# An antibody Fv against a transmembrane protein 256 homolog

The target is a transmembrane protein 256 homolog from flowering plants (Magnoliopsida), and the sequence may be one domain of it. The site is a mostly helical surface, with some loop residues, that mixes charged and hydrophobic side chains.

Target sequence: MDPRLWHKVAALSALGLGSYGAHGFKPKNPSYKEVWHTASLYHLVHTAALLAAPITSRPNIFGGLLTTGIVTFSGTCYAVAYLEDRTYSRLAPIGGFAFIGAWASLLF

Starting Fv: VH: EVQLQESGPSLVKPSQTLSLTCSVTGDSVTFFPWSWIRKFPGNKLEYMGYILLFGYIDYHPSLKSRISITRDTSKNQYYLQLNSVTTEDTATYYCARTSEQYWGQGTSVTVSS VL: DIVLTQSPATLSVTPGDSVSLSCRASQSVDDDLHWYQQKSHESPRLLIKYATTLLSGIPSRFSGSGSGTDFTLSINSVETEDFGMYFCQQVYSDAWTFGGGTKLEIK

The predicted pose of the binder on its target:
């Protein structure tokens, strides 16, 4: 995997999915707009954190865990919102622990 | 169009393992929750379990000791194995995409000597 | 396990009548309740998810209401194609369960 590519893919996908959430996403239950917003927020915040990965003490661990968290947490929330199916929410703790692991890796 | 089709034996002897296959077309078996449900004589439905992304599996507790749900992404299929069957496992078995309108047509399985 | 009790067991009506089918849970399931229809020799069909959300392609005469322990499926002006079995399902707990069903039949 090319490290330069995954930063770009994360940023472009965050902008695209954020734009879709604002303009194109029209769920039957409006509460799923909040779920999409949460997905987009975590996606954007941790994408911005990925830019810092090369200057951390363990860039591959930090960047890899952030990427895992984005895919599993934000991806889960996007799936819950788009499909209006809460079954996917059972995957969210995986992403949450990946985010926690990423930030904890900075302690050492 | 998503389509699901069950296949497997219609007759299984007691104490053997029931093995069923669900063939999925129109979508990937990797991403959505894929489940097995059965309908007993007398019109009672029982949810058996599902498989989800990353191999996350949830089985109904009453079946947990003898059920296995797996998938093969290269064939776009997922599978049910139910060990140590008895005549009480006689039912019509459905594969379905959980909380969705996509169900297989069902396959009747009889457990008898 | 969360027990879902559906009543009545059988409901006999004339086409054009409006009906309500009840599903009561042994404990709160929030809005994590689905409604299915199953006609003879067919697979179940999901009608309503999360208590109130009507699936695409389901006629607007179907509606769902309730939360917690008491849920209702309403059919406004029953049509001949609506006769069959109706099941509720809770997806709140790790052990998803179905109700015993209500048979909607012609009077």
């Amino acid at each position: 995997m090319d490290p330069r590519l995954w930063h770009k893919v994360a940023a472009l996908s965050a902008l695209g999915l954020g734009s879709y959430g604002a303009h194109g996403f029209k769920p039957k239950n409006p509460s799923y707009k909040e779920v999409w917003h949460t997905a987009s927020l975590y996606h954007l915040v941790h994408t911005a954190a990925l830019l810092a990965a090369p200057i951390t003490s363990r860039p591959n661990i930090f960047g890899g865990l952030l990427t895992t968290g984005i895919v599993t947490f934000s991806g889960t929330c996007y799936a819950v919102a788009y499909l209006e199916d809460r079954t996917y929410s059972r995957l969210a703790p995986i992403g949450g622990f990946a985010f926690i692991g990423a930030w904890a890796s900075l302690l050492f | 169009e998503v389509q699901l089709q069950e296949s497997g034996p219609s007759l299984v002897k007691p104490s053997q393992t029931l093995s069923l296959t669900c063939s999925v077309t129109g979508d990937s078996v990797t991403f959505f929750p894929w489940s097995w449900i059965r309908k007993f004589p007398g019109n009672k439905l029982e949810y058996m379990g599902y498989i989800l992304l990353f191999g996350y599996i949830d089985y109904h507790p009453s079946l947990k000791s003898r059920i296995s749900i797996t998938r093969d992404t290269s064939k776009n299929q997922y599978y049910l194995q139910l060990n140590s069957v008895t005549t009480e496992d006689t039912a019509t078995y459905y594969c379905a995409r959980t909380s969705e309108q996509y169900w297989g047509q069902g396959t009747s399985v009889t457990v008898s000597s | 396990d969360i027990v879902l009790t559906q009543s009545p067991a059988t409901l006999s009506v004339t086409p054009g009548d409006s009906v309500s089918l009840s599903c009561r849970a042994s404990q709160s399931v929030d809005d994590d309740l689905h409604w299915y229809q199953q006609k003879s020799h067919e697979s179940p069909r999901l009608l309503i998810k999360y208590a109130t959300t009507l699936l695409s392609g389901i006629p607007s005469r179907f509606s769902g209401s309730g939360s917690g322990t008491d849920f209702t499926l309403s059919i406004n002006s029953v049509e001949t194609e609506d006769f069959g079995m109706y099941f509720c399902q809770q997806v709140y707990s790790d052990a998803w369960t179905f109700g015993g069903g209500t048979k909607l039949e012609i009077k």

All structures and binding outcomes here come from computation, not measurement. Numbering is sequential along each chain. Antibody residues are marked VH or VL, and unmarked ones are the target's. Each mutant is built on the running best and compared with it.

## The VH loops around Leu91 and Arg90

With VH F54W, the first mutant is predicted to bind more tightly and becomes the running best. Like the phenylalanine before it, this CDR-H2 tryptophan rests against Thr72 and Leu91, and its larger ring probably covers them better. VH Phe31 also settles onto Leu83 and Tyr88.

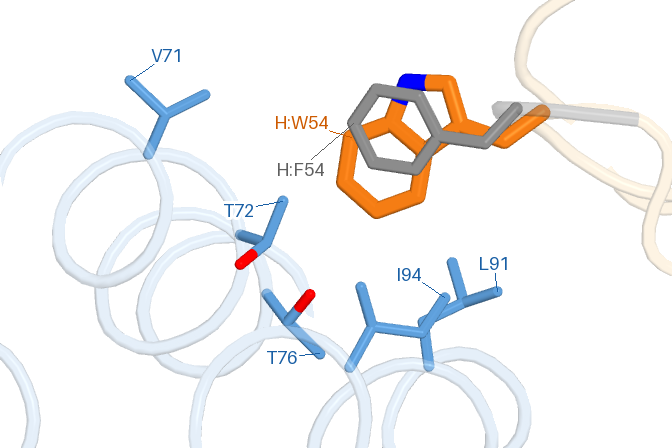
VH F54W near Val71, Thr72 and Leu91, with the old side chain gray, the new one orange and target residues blue. Throughout, dashed lines are the polar contacts of just the one model drawn; the text counts only contacts that most of the models share.

Combining VH F31W, F32W, L52D and W54T gives a mutant predicted to bind far more weakly. No reliable pose emerges. All four positions had nonpolar contacts, and burying an aspartate where VH Leu52 met Tyr88 and Leu91 is one plausible cost.

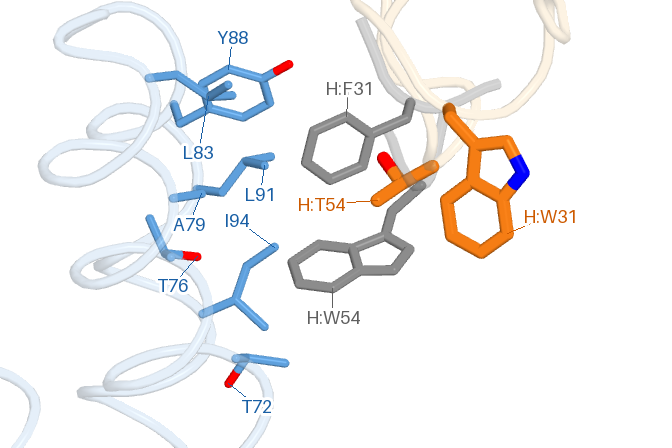
VH W54T and F31W, laid onto the earlier pose, near Thr72, Leu83, Tyr88 and Leu91.

VH D58F alone is predicted to bind more weakly. The aspartate formed a salt bridge with Arg90, whereas the phenylalanine finds no lasting partner, suggesting that charge serves better than bulk here.

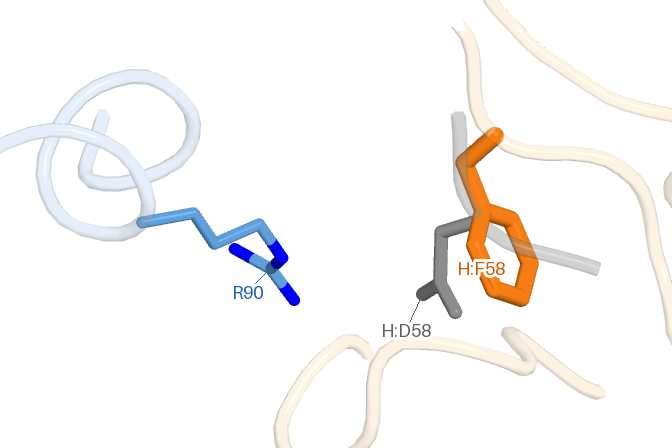
VH D58F beside Arg90.

Much weaker binding is predicted for VH F31W, Y50Q and Y56W together. VH Tyr50 had touched Thr87 and hydrogen-bonded to Arg90, while VH Tyr56 lay against Arg90 and Leu91. The mutant cannot be placed with confidence, so what replaces these contacts is unknown.

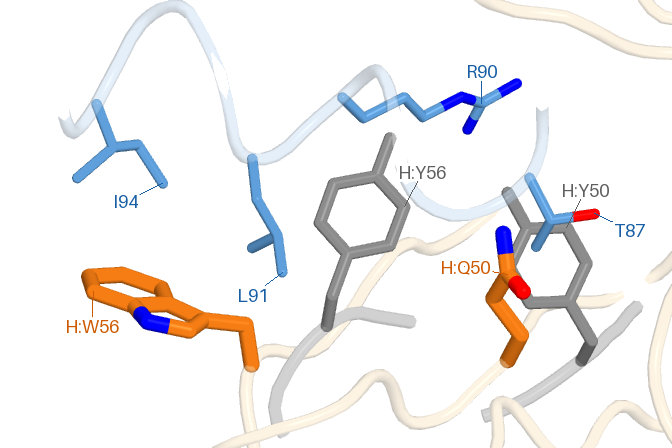
VH Y56W and Y50Q near Thr87, Arg90 and Leu91.

## Thr87 and the surrounding loops

VH E100S with VL S56N and W96R is predicted to bind more tightly, and all three carry forward. VH Glu100 sat near Asp85 in the starting design, so a neutral serine may relieve repulsion. VL Asn56 keeps the serine's hydrogen bond to Lys28. VL Arg96 only grazes Thr87, where the tryptophan had packed, while VH Leu52 gains contact there and VH Tyr50 loses its bond to Arg90. No single change can be credited.

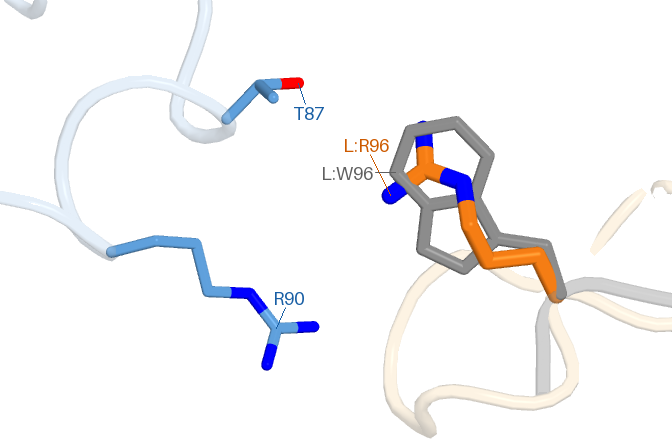
VL W96R beside Thr87 and Arg90.

On its own, VH Y50Q is predicted to bind far more weakly. Glutamine hardly reaches Thr87, and VH Leu52 loses that contact too. Since the hydrogen bond to Arg90 was already absent, the ring's packing is the likelier loss.

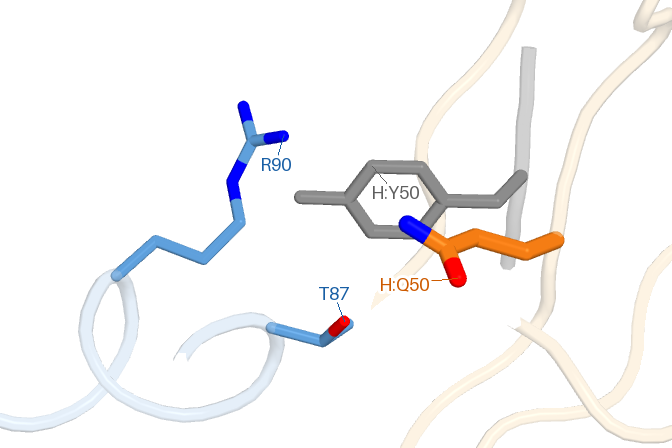
VH Y50Q beside Thr87 and Arg90.

The mutant carrying VH F31V, Y50W, L53F and S99A is also predicted to bind much more weakly. It has no dependable pose. Valine offers Leu83 and Tyr88 less surface, and bigger rings may crowd Thr87 and Leu91, but these effects cannot be separated.

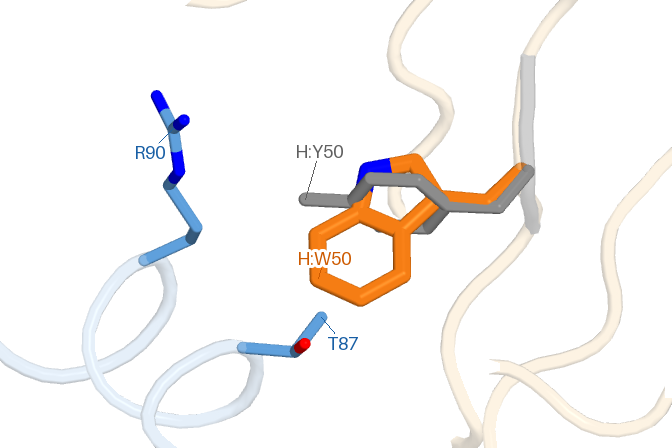
VH Y50W, laid onto the earlier pose, near Thr87 and Arg90.

For VL L54R, L55M and D94F, the prediction is weaker binding. VL Arg54 retains the backbone hydrogen bond to Lys28, which VL Met55, like the leucine, only brushes. VL Phe94 trades a salt bridge with Arg90 for packing, probably a poor exchange.

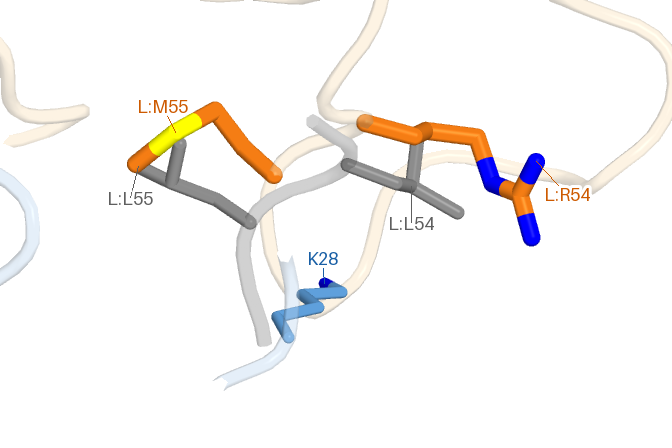
VL L54R and L55M beside Lys28.

## The hydrophobic patch and the Arg86 and Lys28 flank

VH W54Q and T98S with VL D31N and L55I yield a mutant predicted to bind far more weakly. Its pose is uncertain. The changes remove both the ring over Thr72 and Leu91 and a charge paired with Arg86; the other two positions had only marginal contacts.

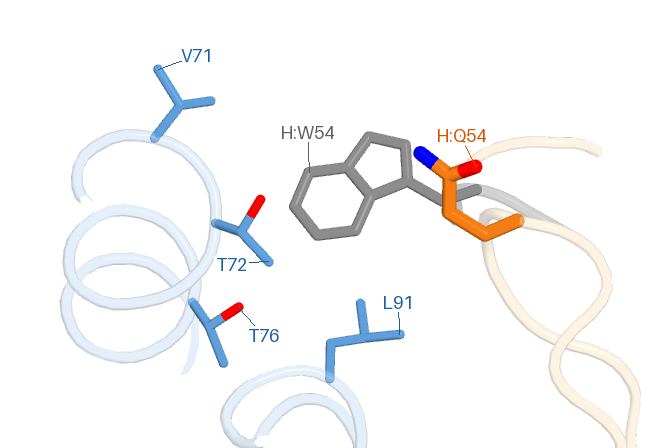
VH W54Q near Val71, Thr72 and Leu91.

Binding is predicted to weaken with VH F32Y and L53I plus VL D31F. VH Tyr32 still meets Leu83, but VH Ile53 draws back from Leu91. VL Phe31 gives up the salt bridge to Arg86, and although VL Asp30 forms one instead, that does not appear to offset the losses.

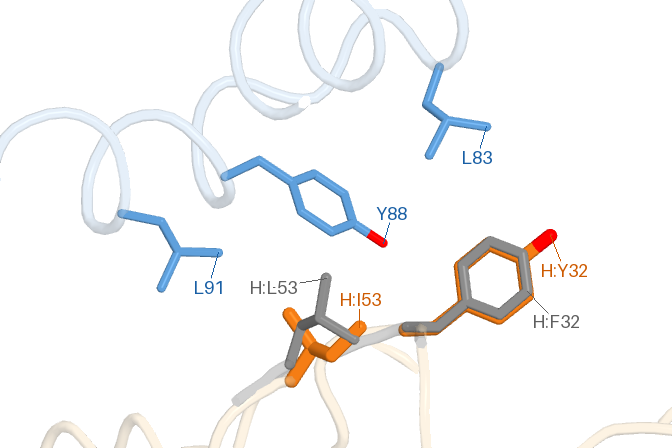
VH F32Y and L53I near Leu83, Tyr88 and Leu91.

A mutant with VH L53P and W54Y and VL T53V and N56G is predicted to bind much more weakly. VH Pro53 adds contact with Tyr88, though VH Leu52 loses it, and VH Tyr54 still covers Thr72 and Leu91. Lys28, however, loses its packing against VL position 53 and its hydrogen bonds to VL positions 54 and 56. Releasing that lysine may contribute to the drop.

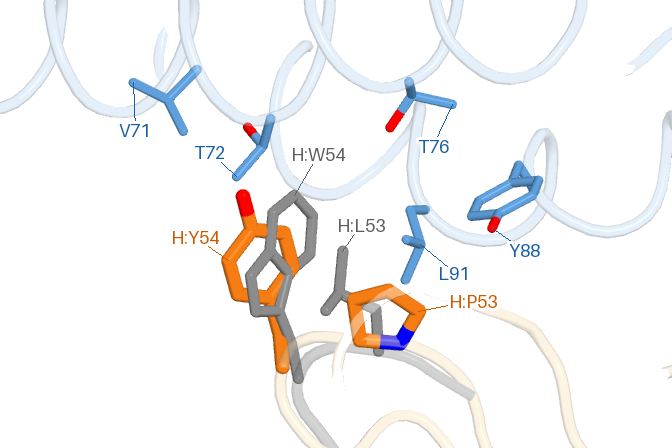
VH W54Y and L53P near Thr72, Tyr88 and Leu91.

Taken together, VH F31W, F32Y and Y56S and VL L54R are predicted to weaken binding greatly. VH Trp31 keeps its backbone bond to Tyr88 but no longer packs there or on Leu83. VH Ser56 is too short to cover Arg90 and Leu91 as tyrosine did. The other two changes preserve their contacts, pointing to lost aromatic packing as a likely cause.

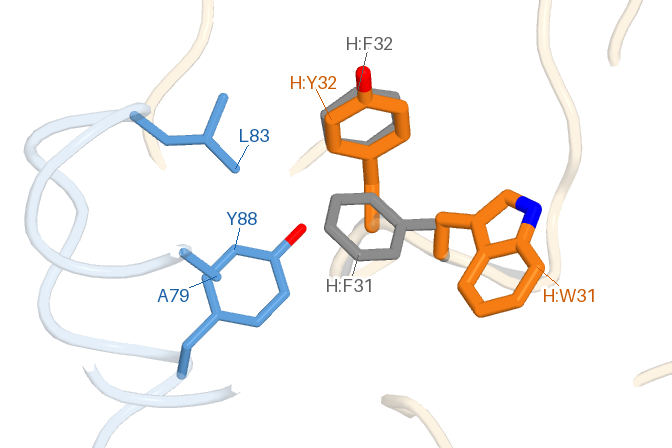
VH F31W and F32Y near Leu83 and Tyr88.

The prediction for VH W54N with VL K49M, Y50Q and N56Q is far weaker binding. No convincing pose is found. Besides shedding the tryptophan, the mutant replaces two residues that hydrogen-bonded to target backbone: framework VL Lys49 at Leu83 and Glu84, and VL Tyr50 at Arg86. A methionine side chain cannot donate such bonds.

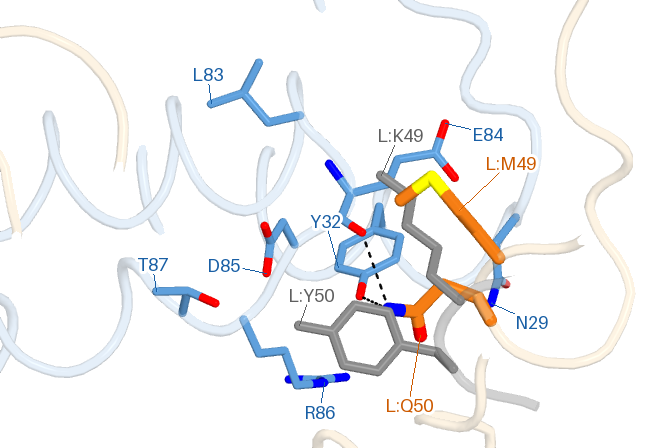
VL Y50Q and K49M near Leu83, Glu84, Asp85 and Arg86.

VH F32L, W54F and I57T make a mutant predicted to bind more weakly. VH Leu32 keeps Leu83 and adds contacts with Tyr88, while VH position 57 stays off the target. VH Phe54 touches the same residues as tryptophan with a smaller ring, and the drop agrees with the first mutant.

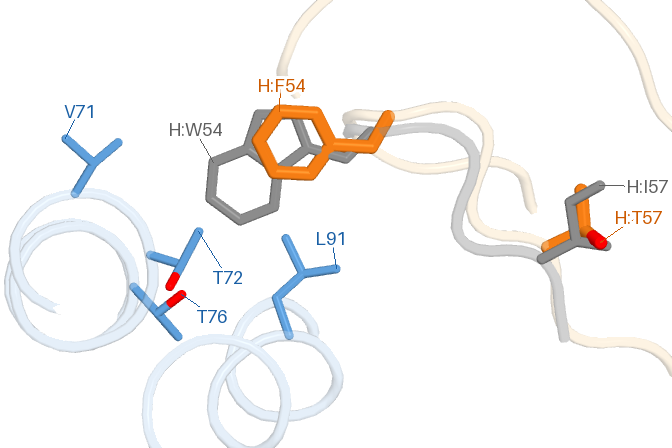
VH W54F and I57T with Val71, Thr72 and Leu91.

## Tyr88, Asp85 and their neighbors

With VH F31S and D58E and VL L54Y and N56Y, predicted binding is much weaker. The pose is unresolved. Serine cannot match the ring's coverage of Leu83 and Tyr88, and two bulky tyrosines may disturb the bonds to Lys28. VH Asp58 was only just touching Arg90 beforehand.

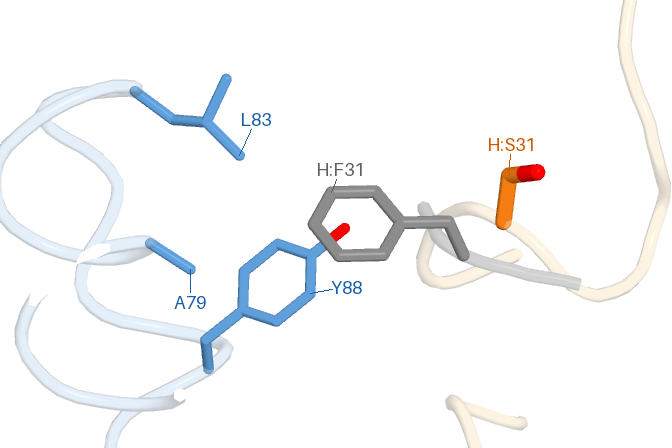
VH F31S near Leu83 and Tyr88.

The combination VH P33G, W34Y, L53P and G55D is predicted to bind more tightly and becomes the running best. VH Gly33 swaps packing on Thr87 and Tyr88 for a backbone hydrogen bond to Tyr88, perhaps using the amide hydrogen that proline lacks; VH Phe31 loses its own such bond. VH Pro53 spans Tyr88 and Leu91, while VH Tyr34 and Asp55 make no stable target contact. VH Thr98 and Ser99 engage Asp85, and VH Tyr50 regains Arg90. Because L53P also appeared in a mutant predicted to bind far more weakly, its own contribution is unclear.

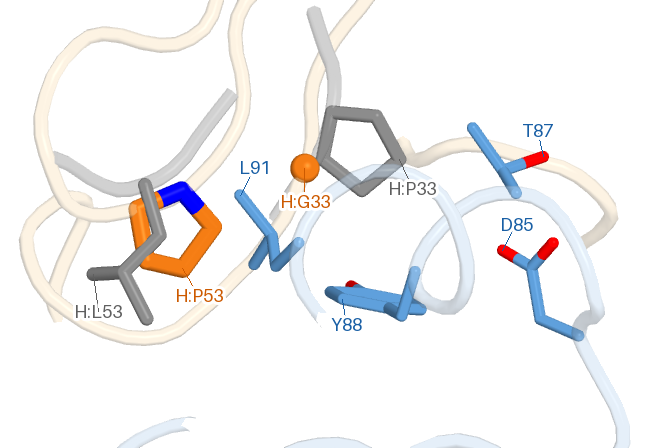
VH P33G and L53P near Asp85, Thr87, Tyr88 and Leu91.

VH S99G alongside VL Y50H and L54P is predicted to bind more weakly. Glycine loses the serine's hydrogen bond to Asp85, and VL position 54 remains peripheral to Lys28. VL His50 bonds to Tyr32, Arg86 and the Glu84 backbone, but Arg90 loses its polar links to VH Tyr50, Tyr56 and Asp58, which may outweigh those gains.

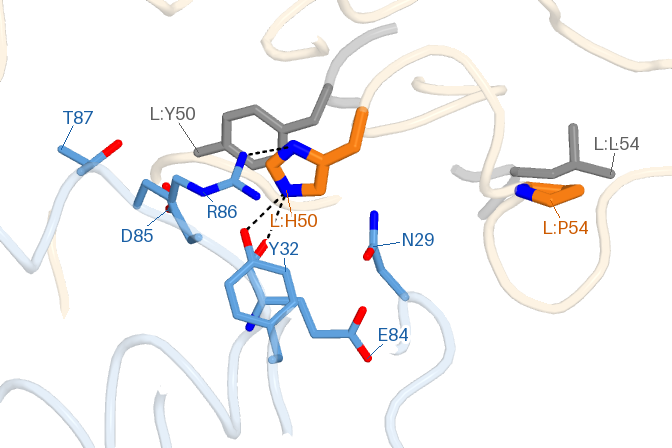
VL Y50H and L54P near Tyr32, Glu84 and Arg86.

Changing VH F32I, VL Y50F and VL R96Y gives far weaker predicted binding. VH Ile32 only skims Leu83, and VL Phe50 still packs on Arg86 but lacks the hydroxyl that bonded to its backbone. VL Tyr96 keeps the hydrogen bond to Thr87 that the arginine had by now formed, and leans on Arg90. That target arginine exchanges its bonds to VH Tyr56 and Asp58 for VL backbone bonds, apparently without compensating.

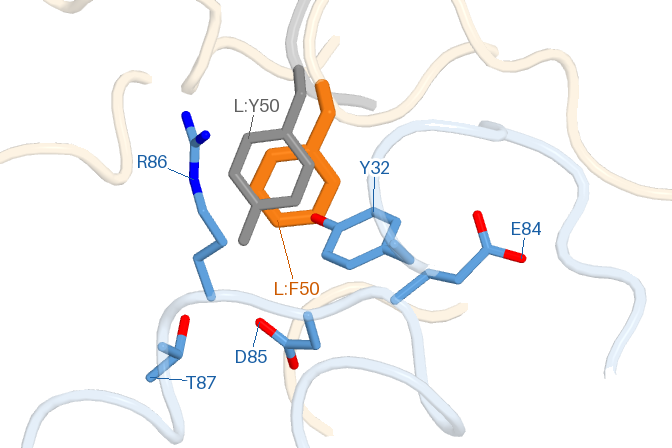
VL Y50F near Glu84, Asp85 and Arg86.

## The interface as a whole

The overall best carries VH P33G, W34Y, L53P, F54W, G55D and E100S, with VL S56N and W96R. It is predicted to bind far more tightly than the start, with moderate confidence in the modelled interface.

Final Fv: VH: EVQLQESGPSLVKPSQTLSLTCSVTGDSVTFFGYSWIRKFPGNKLEYMGYILPWDYIDYHPSLKSRISITRDTSKNQYYLQLNSVTTEDTATYYCARTSSQYWGQGTSVTVSS VL: DIVLTQSPATLSVTPGDSVSLSCRASQSVDDDLHWYQQKSHESPRLLIKYATTLLNGIPSRFSGSGSGTDFTLSINSVETEDFGMYFCQQVYSDARTFGGGTKLEIK

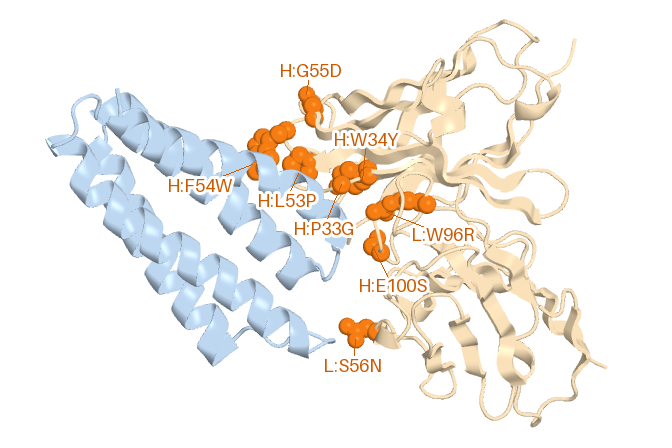
The final complex, with the target pale blue, the binder pale orange and side chains that differ from the start as orange spheres.

The predictions favor nonpolar cover for the target's hydrophobic patch: tryptophan at VH 54 over Val71, Thr72 and Leu91, leucine at VH 52 against Tyr88 and Leu91, and phenylalanine at VH 32 on Leu83. Tyrosines at VH 50 and 56 suit Thr87 and Arg90, offering both a ring and a hydroxyl.

They also favor acidic partners for the arginines, with VH Asp58 and VL Asp94 at Arg90, and VL Asp31 and Asp32 at Arg86. Small hydroxyl side chains at VH 98 and 99 suit Asp85, VL Lys49 and Tyr50 hold the backbone from Leu83 to Arg86, and VL Thr53 and Asn56 hold Lys28.

The models argue against shrinking the interface aromatics, replacing salt bridges with phenylalanine, or stripping Lys28 of polar partners. The evidence is firmest at VH 50, 54 and 58, where changes were tested alone; the other preferences are inferred from contacts and combined changes.